The target is a fatty acyl-CoA reductase from Ixodes scapularis.

Target sequence: PQIVKHSEVQRFYEDEVIFITGATGFLGKVLVEKLLRSCPGIERIYLLIRPKRDLSPRRRFELFLRSACFQRLRQECPSSLNKLVVVDGDIREEKLGLKSGDYERLASDVSMVFHSAATVRFNEPLRNAVKINMEGTKNVLDLCHHIKKMKVSGV

Starting binder sequence: GKVYLFFMPSDSLEQVYKLVEKAESQLVPPDEYEVTKDEENNAIIIRYKDGSEIKIKLISENQ

Here is the predicted structure of the unmutated complex.
Amino acid sequence: PQIVKHSEVQRFYEDEVIFITGATGFLGKVLVEKLLRSCPGIERIYLLIRPKRDLSPRRRFELFLRSACFQRLRQECPSSLNKLVVVDGDIREEKLGLKSGDYERLASDVSMVFHSAATVRFNEPLRNAVKINMEGTKNVLDLCHHIKKMKVSGV
Amino acid sequence: GKVYLFFMPSDSLEQVYKLVEKAESQLVPPDEYEVTKDEENNAIIIRYKDGSEIKIKLISENQ
């Protein structure tokens, strides 16, 4: 018999455009790998990446792609990685720190958002982690309010 | 209209509910939205005056 759970998940994501925050973290990598491997109908995945230390978002993306997490995809379906698109931004900033053109593109294209609640840094005070979580959540919800596919439901 | 927002990882529905409610209160006038918990589906629903929704699904490491 067919695996009904698998096909229902694939149909849910078919032709969807997804936006992911926190993608360079461990759980974010696992999520991206699972989505690309299990749901080949996904159209595009935007990854929010901020610069870190002396690494540009493009450099961080290059390192992200070389992660061992993607070894199976690189061997079995390397073209799936072409669905990944970097947007330069910062979850803590108004409008996610994005250029207005990038923000407008997300608002136009995206229908699903994956938000990783802030990972508590090893050396960061708890109160700062809570504040970062609040600002990030607010900024993500603000994006969701601008997503054009969120049209009024008919009754 | 519906947008899916997935939180990961999350510890509890109550913690995410409080975070979402507080965040929304800074973005939307209080009489224009309602945040409710859907415990059966481990989800939070934000309903807006115009009938649109954000469905927030909480995802654990094992899902």
């Amino acid at each position: 018999p067919q695996i009904v759970k698998h096909s229902e998940v694939q149909r849910f994501y078919e032709d969807e455009v997804i936006f992911i925050t926190g993608a360079t973290g461990f759980l974010g990598k696992v999520l991206v790998e699972k989505l690309l491997r299990s749901c080949p109908g996904i159209e595009r995945i935007y990854l929010l990446i901020r610069p870190k230390r002396d690494l540009s978002p493009r450099r961080r993306f290059e390192l992200f792609l070389r992660s061992a997490c993607f070894q199976r995809l690189r061997q079995e379906c390397p073209s799936s990685l072409n669905k990944l698109v970097v947007v330069d931004g910062d979850i803590r900033e108004e409008k996610l720190g994005l250029k207005s053109g990038d923000y407008e593109r997300l608002a136009s294209d995206v229908s699903m958002v994956f938000h990783s609640a802030a990972t508590v840094r090893f050396n960061e005070p708890l109160r700062n982690a809570v504040k970062i979580n609040m600002e990030g959540t607010k900024n993500v919800l603000d994006l969701c309010h601008h997503i054009k596919k969120m049209k009024v439901s008919g009754v | 209209g519906k947008v899916y927002l997935f939180f990961m990882p999350s510890d509890s529905l109550e913690q995410v509910y409080k975070l979402v409610e507080k965040a929304e209160s800074q973005l939307v006038p209080p009489d224009e939205y309602e945040v409710t918990k859907d415990e059966e589906n481990n989800a939070i629903i934000i309903r807006y005056k115009d009938g649109s929704e954000i469905k927030i699904k909480l995802i654990s490491e094992n899902q």

All structures and binding outcomes described here are computed predictions, and none has been measured.

As far as binding the target goes, M8L is predicted to be detrimental. Met8, on the binder's first strand, lies against the target's Leu27 and Leu31. Leucine keeps the backbone hydrogen bonds and the Leu31 contact, and packs against Ser116, but loses Leu27. The branched side chain probably lacks methionine's reach.

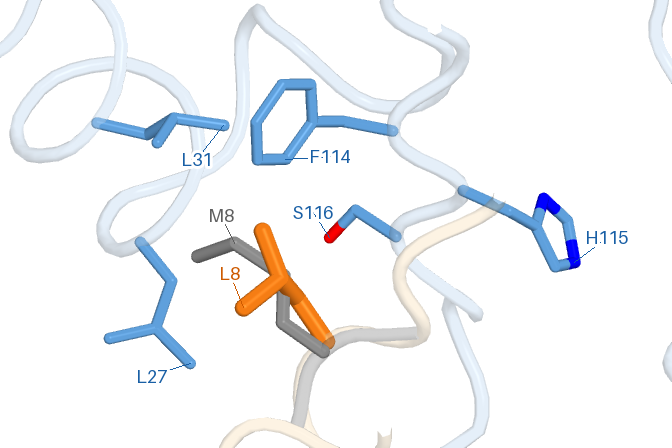
M8L is shown near the target's Leu27, Leu31 and Ser116, with the old side chain gray, the new one orange and target residues blue. Each close-up shows one of several predicted models, with close polar atoms joined by dashes; the description keeps to bonds found in a majority of the models.

Consider S52K, which tends to leave predicted binding alone. Serine and lysine both touch the target's Met150 from the binder's fourth strand, and the added charge finds no partner. The starting design is retained.

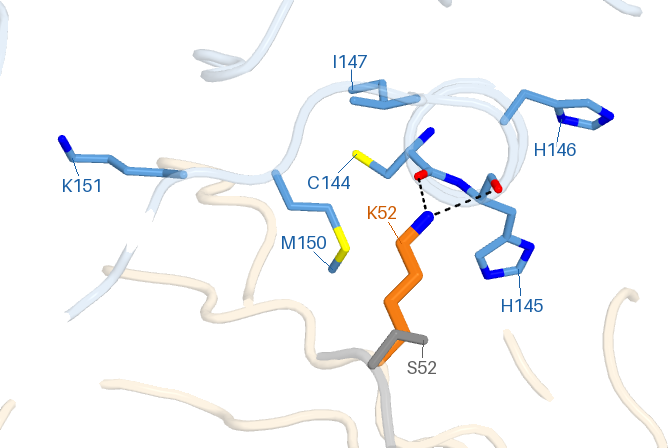
S52K is shown near the target's Met150 and Lys151.

The P9G variant's affinity is estimated to be higher than that of the starting design. Pro9, in the loop after the first strand, rests on the target's Leu27, whereas glycine makes no lasting contact. The neighboring Met8, however, gains the target's Phe114, so a more flexible backbone may let the end of the strand settle. This becomes the best design so far.

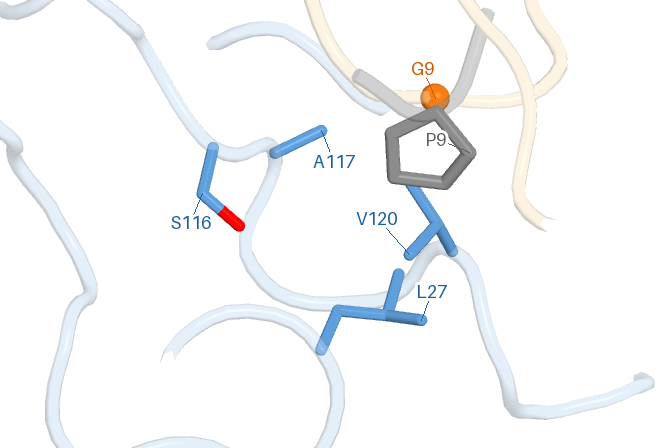
P9G is shown near the target's Leu27, Ser116 and Ala117.

For binding, F6N is predicted to be severely detrimental. Phe6 pairs through its backbone with the target's Val113 and His115, while its ring packs against Phe12 and Phe114. Asparagine keeps the pairing and adds a hydrogen bond to the Val113 backbone, but loses Phe12. The binder's Tyr4 and Tyr48 each lose a hydrogen bond too. A small amide appears a poor substitute in this aromatic setting.

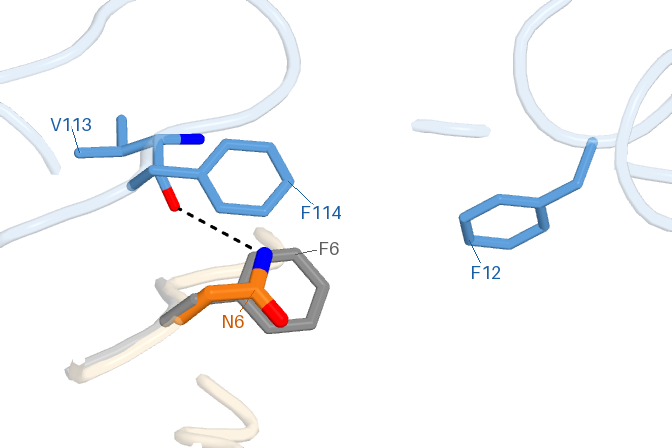
F6N is shown beside the target's Phe12, Val113 and Phe114.

Consider F6Y, which tends to worsen predicted binding. Tyrosine preserves the strand pairing and the contact with the target's Phe114, yet it too loses Phe12, despite small packing gains elsewhere. The added hydroxyl may keep the ring from seating as phenylalanine does.

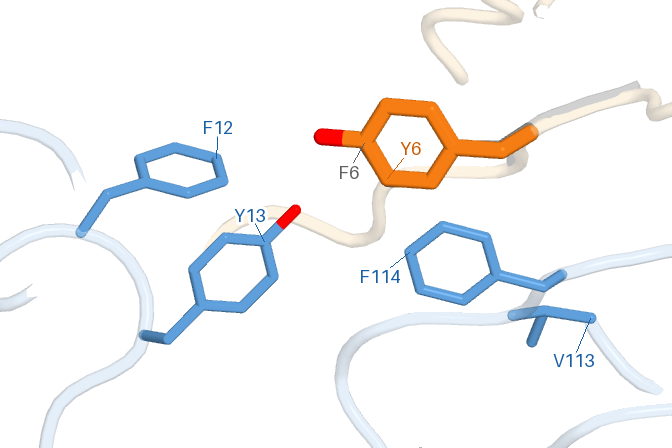
F6Y is shown beside the target's Phe12, Tyr13 and Phe114.

The Q26M variant's affinity is estimated to be close to that of the best design so far. On the binder's helix, Gln26 hydrogen-bonds to and lies along the target's Lys138. Methionine trades that bond for packing on Met134, and the binder's Gly1 gains backbone bonds to the target. The changes seem to balance, and Gln26 stays.

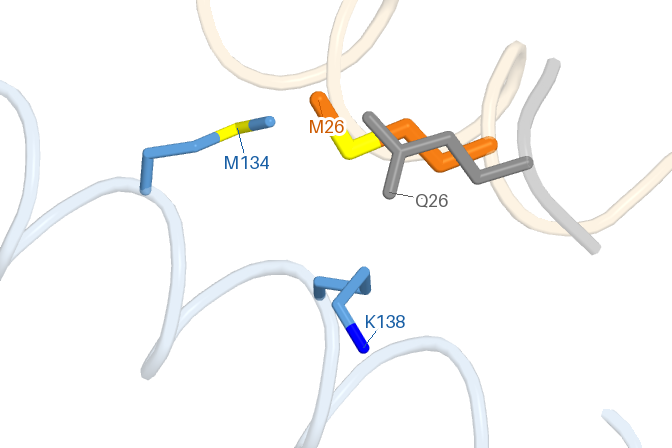
Q26M is shown beside the target's Met134 and Lys138.

Taken together, Y4W/F7T/L27I is predicted to be highly detrimental to binding. Trp4 adds the target's Met112 but gives up a backbone bond to Ser111, while Ile27 keeps all of leucine's partners on the target helix. Phe7, on the first strand, covers the target's His115 and Thr137, whereas threonine only grazes His115. Losing that ring is a plausible cause, though the variant does not isolate it.

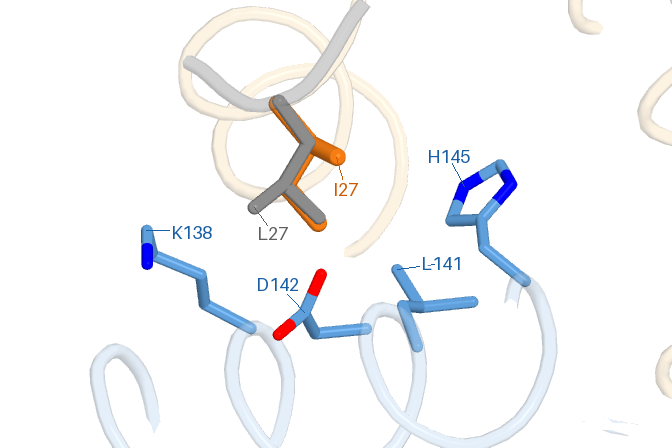
L27I is shown against the target's Lys138, Leu141, Asp142 and His145.

Consider F6L, which is expected to weaken binding. Leucine holds the backbone bonds and the target's Phe114 but, like asparagine and tyrosine, misses Phe12. Hydrophobicity alone is apparently insufficient, and phenylalanine's shape seems best suited to bridging the two target rings.

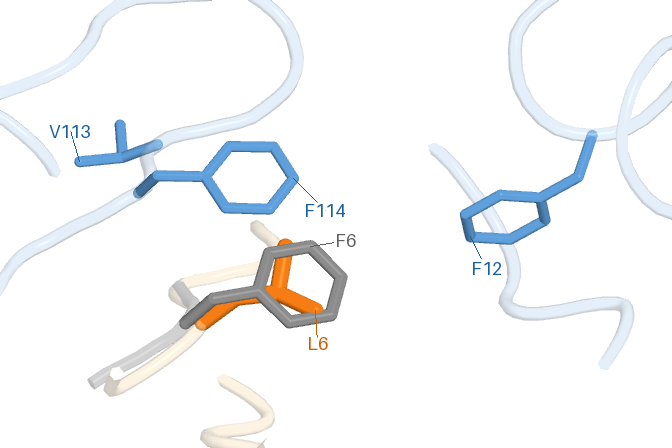
F6L is shown beside the target's Phe12, Val113 and Phe114.

The E61H variant's estimated affinity is about that of the best design so far. Both side chains touch the target's Leu27 from the binder's terminal loop, suggesting that this contact does not depend on a negative charge. The binder's Phe7 picks up Ala117 without evident benefit, and Glu61 stays.

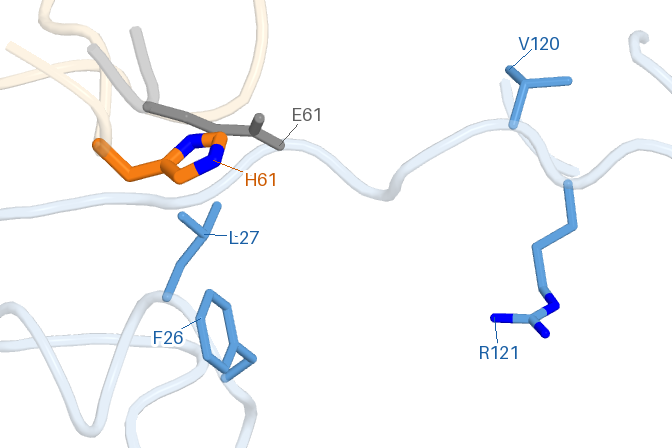
E61H is shown near the target's Phe26, Leu27 and Arg121.

As far as binding goes, M8Y/A23I/E24H is predicted to be very harmful. Tyr8 reaches many more target residues than methionine and hydrogen-bonds to the backbone of Thr21 and Gly22. On the binder's helix, Ile23 adds the target's Met134, but His24 loses glutamate's hydrogen bond to His145 and scarcely meets Leu141. The binder's Gln26 and Leu27 also lose packing. The bulkier residues may unseat the helix, although no single replacement can be blamed.

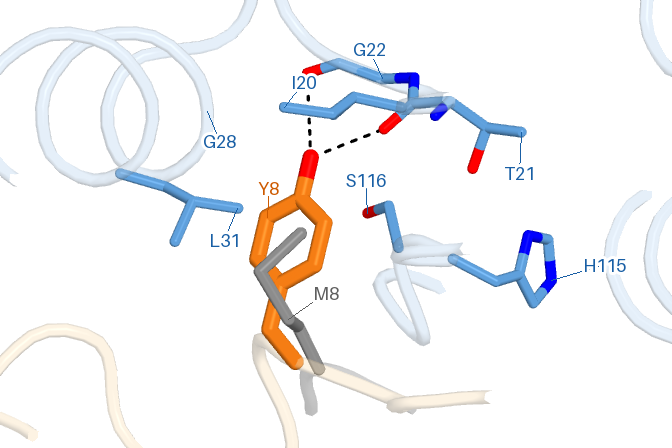
M8Y is shown among the target's Thr21, Gly22, Leu31 and His115.

Consider L5F, which leaves predicted binding essentially unchanged. Leu5, on the first strand, touches the target's Val113 and Val140. Phenylalanine gives up Val113 and adds His115, Leu141 and Cys144, but the binder's Phe7 loses Thr137 and its Tyr48 stops packing on His145. Gains and losses may cancel, and leucine is retained.

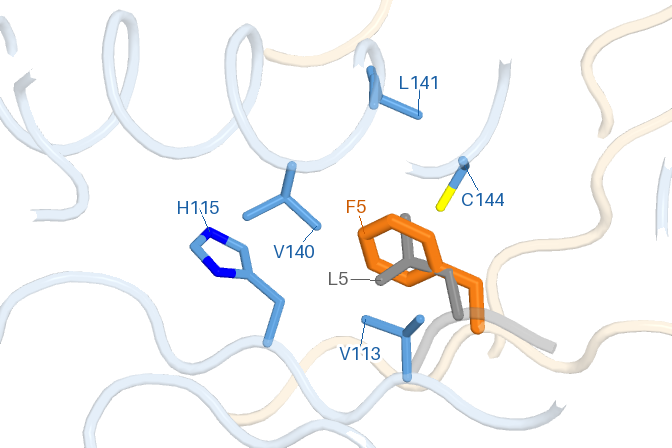
L5F is shown among the target's Val113, His115, Val140, Leu141 and Cys144.

The F7I/G9Y/L19H variant's affinity is estimated to be far below that of the best design so far. Tyr9 gains the target's Ala117, but Ile7 only brushes His115 and loses Thr137. Leu19, on the binder's helix, packs against the target's Met134 and Thr137, whereas histidine hardly reaches Met134. Stripping two hydrophobic contacts from the same patch probably contributes, though the replacements are not separated.

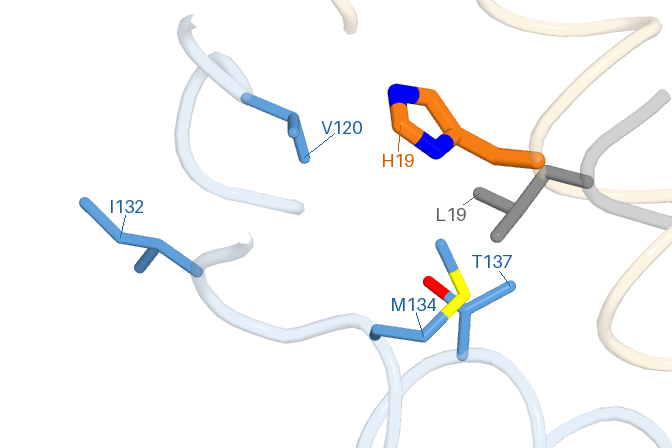
L19H is shown near the target's Met134 and Thr137.

For binding, G9N/A23P/Q26R is predicted to be severely detrimental. The complex cannot be modelled reliably, so the new contacts are unknown. Ala23 normally sits against the target's Thr137 and Lys138, and proline could disrupt the binder's helix there. Arg26 would also put a positive charge where glutamine bonds to Lys138. Both explanations remain conjecture.

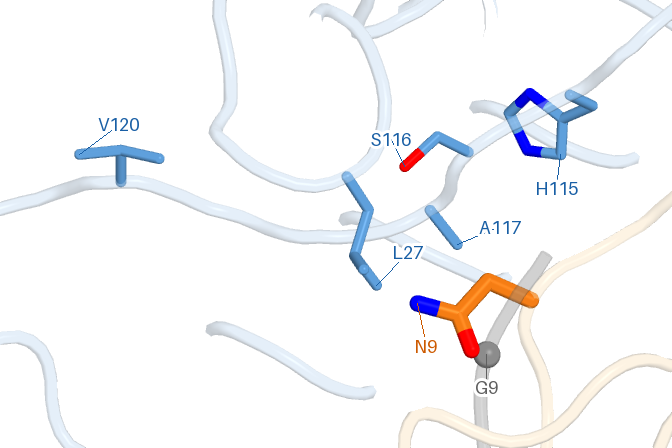
G9N is shown near the target's Leu27, Ser116 and Ala117.

Consider F7S/L27K/Q63R, which greatly worsens predicted binding. Again, no dependable binding arrangement emerges. Serine removes the ring that covers the target's His115 and Thr137, lysine brings charge to the binder's contact with Leu141, and arginine replaces a terminal residue whose backbone bonds to the target's Lys34. Any of these could contribute.

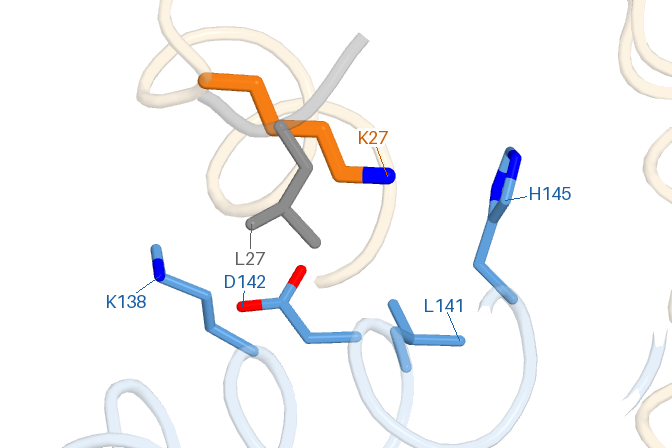
L27K is shown near the target's Lys138, Leu141, Asp142 and His145.

The Y4R/S10M/Q63N variant's affinity is estimated to be higher than that of the best design so far. Just before the first strand, Tyr4 packs on the target's Phe12. Arginine instead forms a salt bridge with Glu16 and lies against Met150, while the binder's Lys2 takes up the Phe12 contact. Met10 reaches the target's Ala117, where serine had no stable partner, and Asn63 has little contact with Lys34. The binder's Val3 loses its packing, and Leu5 loses the target's Val140. Charge pairing and the new methionine contact may both help, but neither is isolated. All three replacements are carried forward.

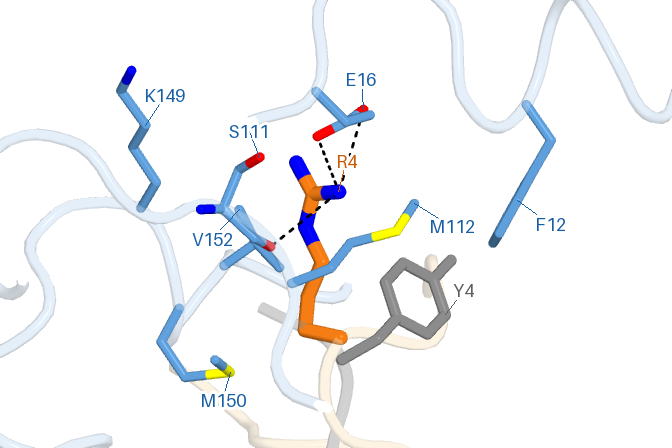
Y4R is shown near the target's Phe12, Glu16, Ser111 and Met150.

As far as binding goes, K57P is predicted to be strongly detrimental. Neither residue makes a sustained target contact from the fourth strand, yet the binder shifts. Its Lys2 loses the target's Phe12 and Glu16, and Arg4 loses its hydrogen bond to the Ser111 backbone. Proline lacks a backbone amide hydrogen and probably distorts the sheet that supports the interface.

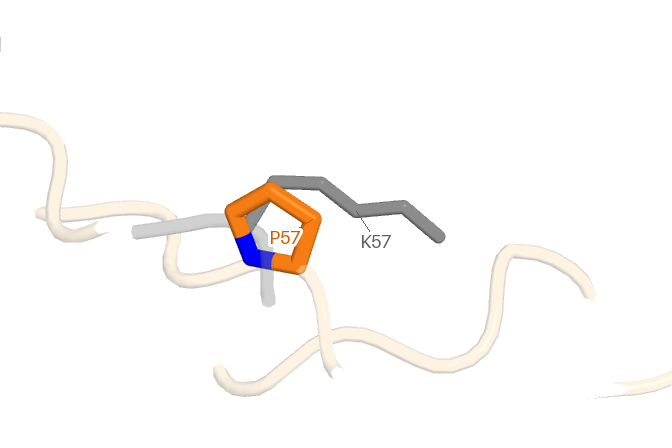
K57P is shown with the old binder laid onto the new pose and no target residue close enough to draw.

Consider L5F again, which now improves predicted binding. In this background, leucine touches only the target's Val113. Phenylalanine keeps that contact and adds His115, Val140 and Cys144, with no losses elsewhere. The ring appears to fill space that leucine no longer reaches, so a replacement's value can depend on the rest of the design. Phe5 is kept.

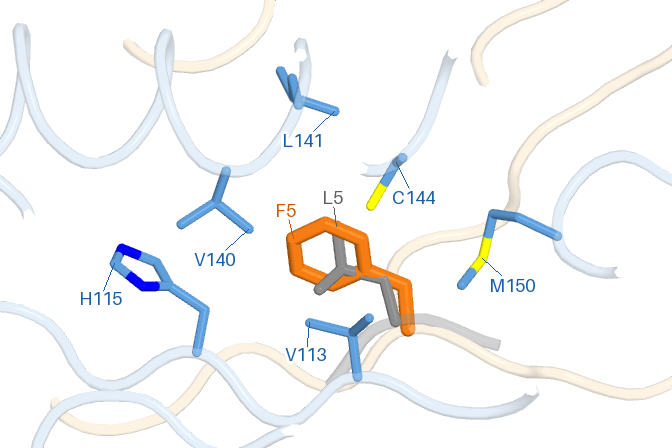
L5F is shown among the target's Val113, His115, Val140 and Cys144.

The best design overall carries Y4R/L5F/P9G/S10M/Q63N. It is predicted to bind far better than the starting design, with a confidently modelled interface.

Final binder sequence: GKVRFFFMGMDSLEQVYKLVEKAESQLVPPDEYEVTKDEENNAIIIRYKDGSEIKIKLISENN

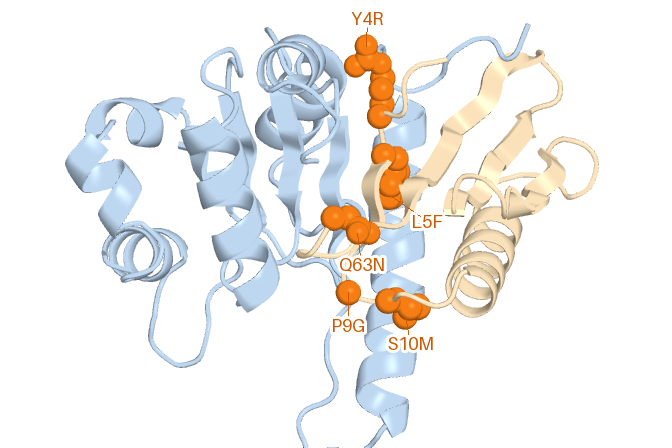
The final complex is shown with the target pale blue, the binder pale orange and the side chains that differ from the start as orange spheres.

The predictions favor a binder whose first strand pairs with the target's backbone from Val113 to Ala117 and presents large hydrophobic side chains. Binder position 6 prefers phenylalanine, bridging the target's Phe12 and Phe114, and position 8 prefers methionine to leucine near Leu31. Phenylalanine at position 5 helps in the final background, and glycine outperforms proline at position 9. On evidence from combined replacements only, the predictions also favor Phe7 over the target's His115, and Arg4 facing Glu16 together with Met10 on Ala117.

On similarly indirect evidence, they favor keeping the binder's Leu19, Ala23, Glu24 and Leu27 against the target helix from Met134 to His145. Binder positions 26, 52 and 61 tolerate the replacements tried singly. The changes to avoid are those that lose the Phe12 contact at position 6, shrink the ring at position 7, or put proline into the supporting strand or, probably, the helix.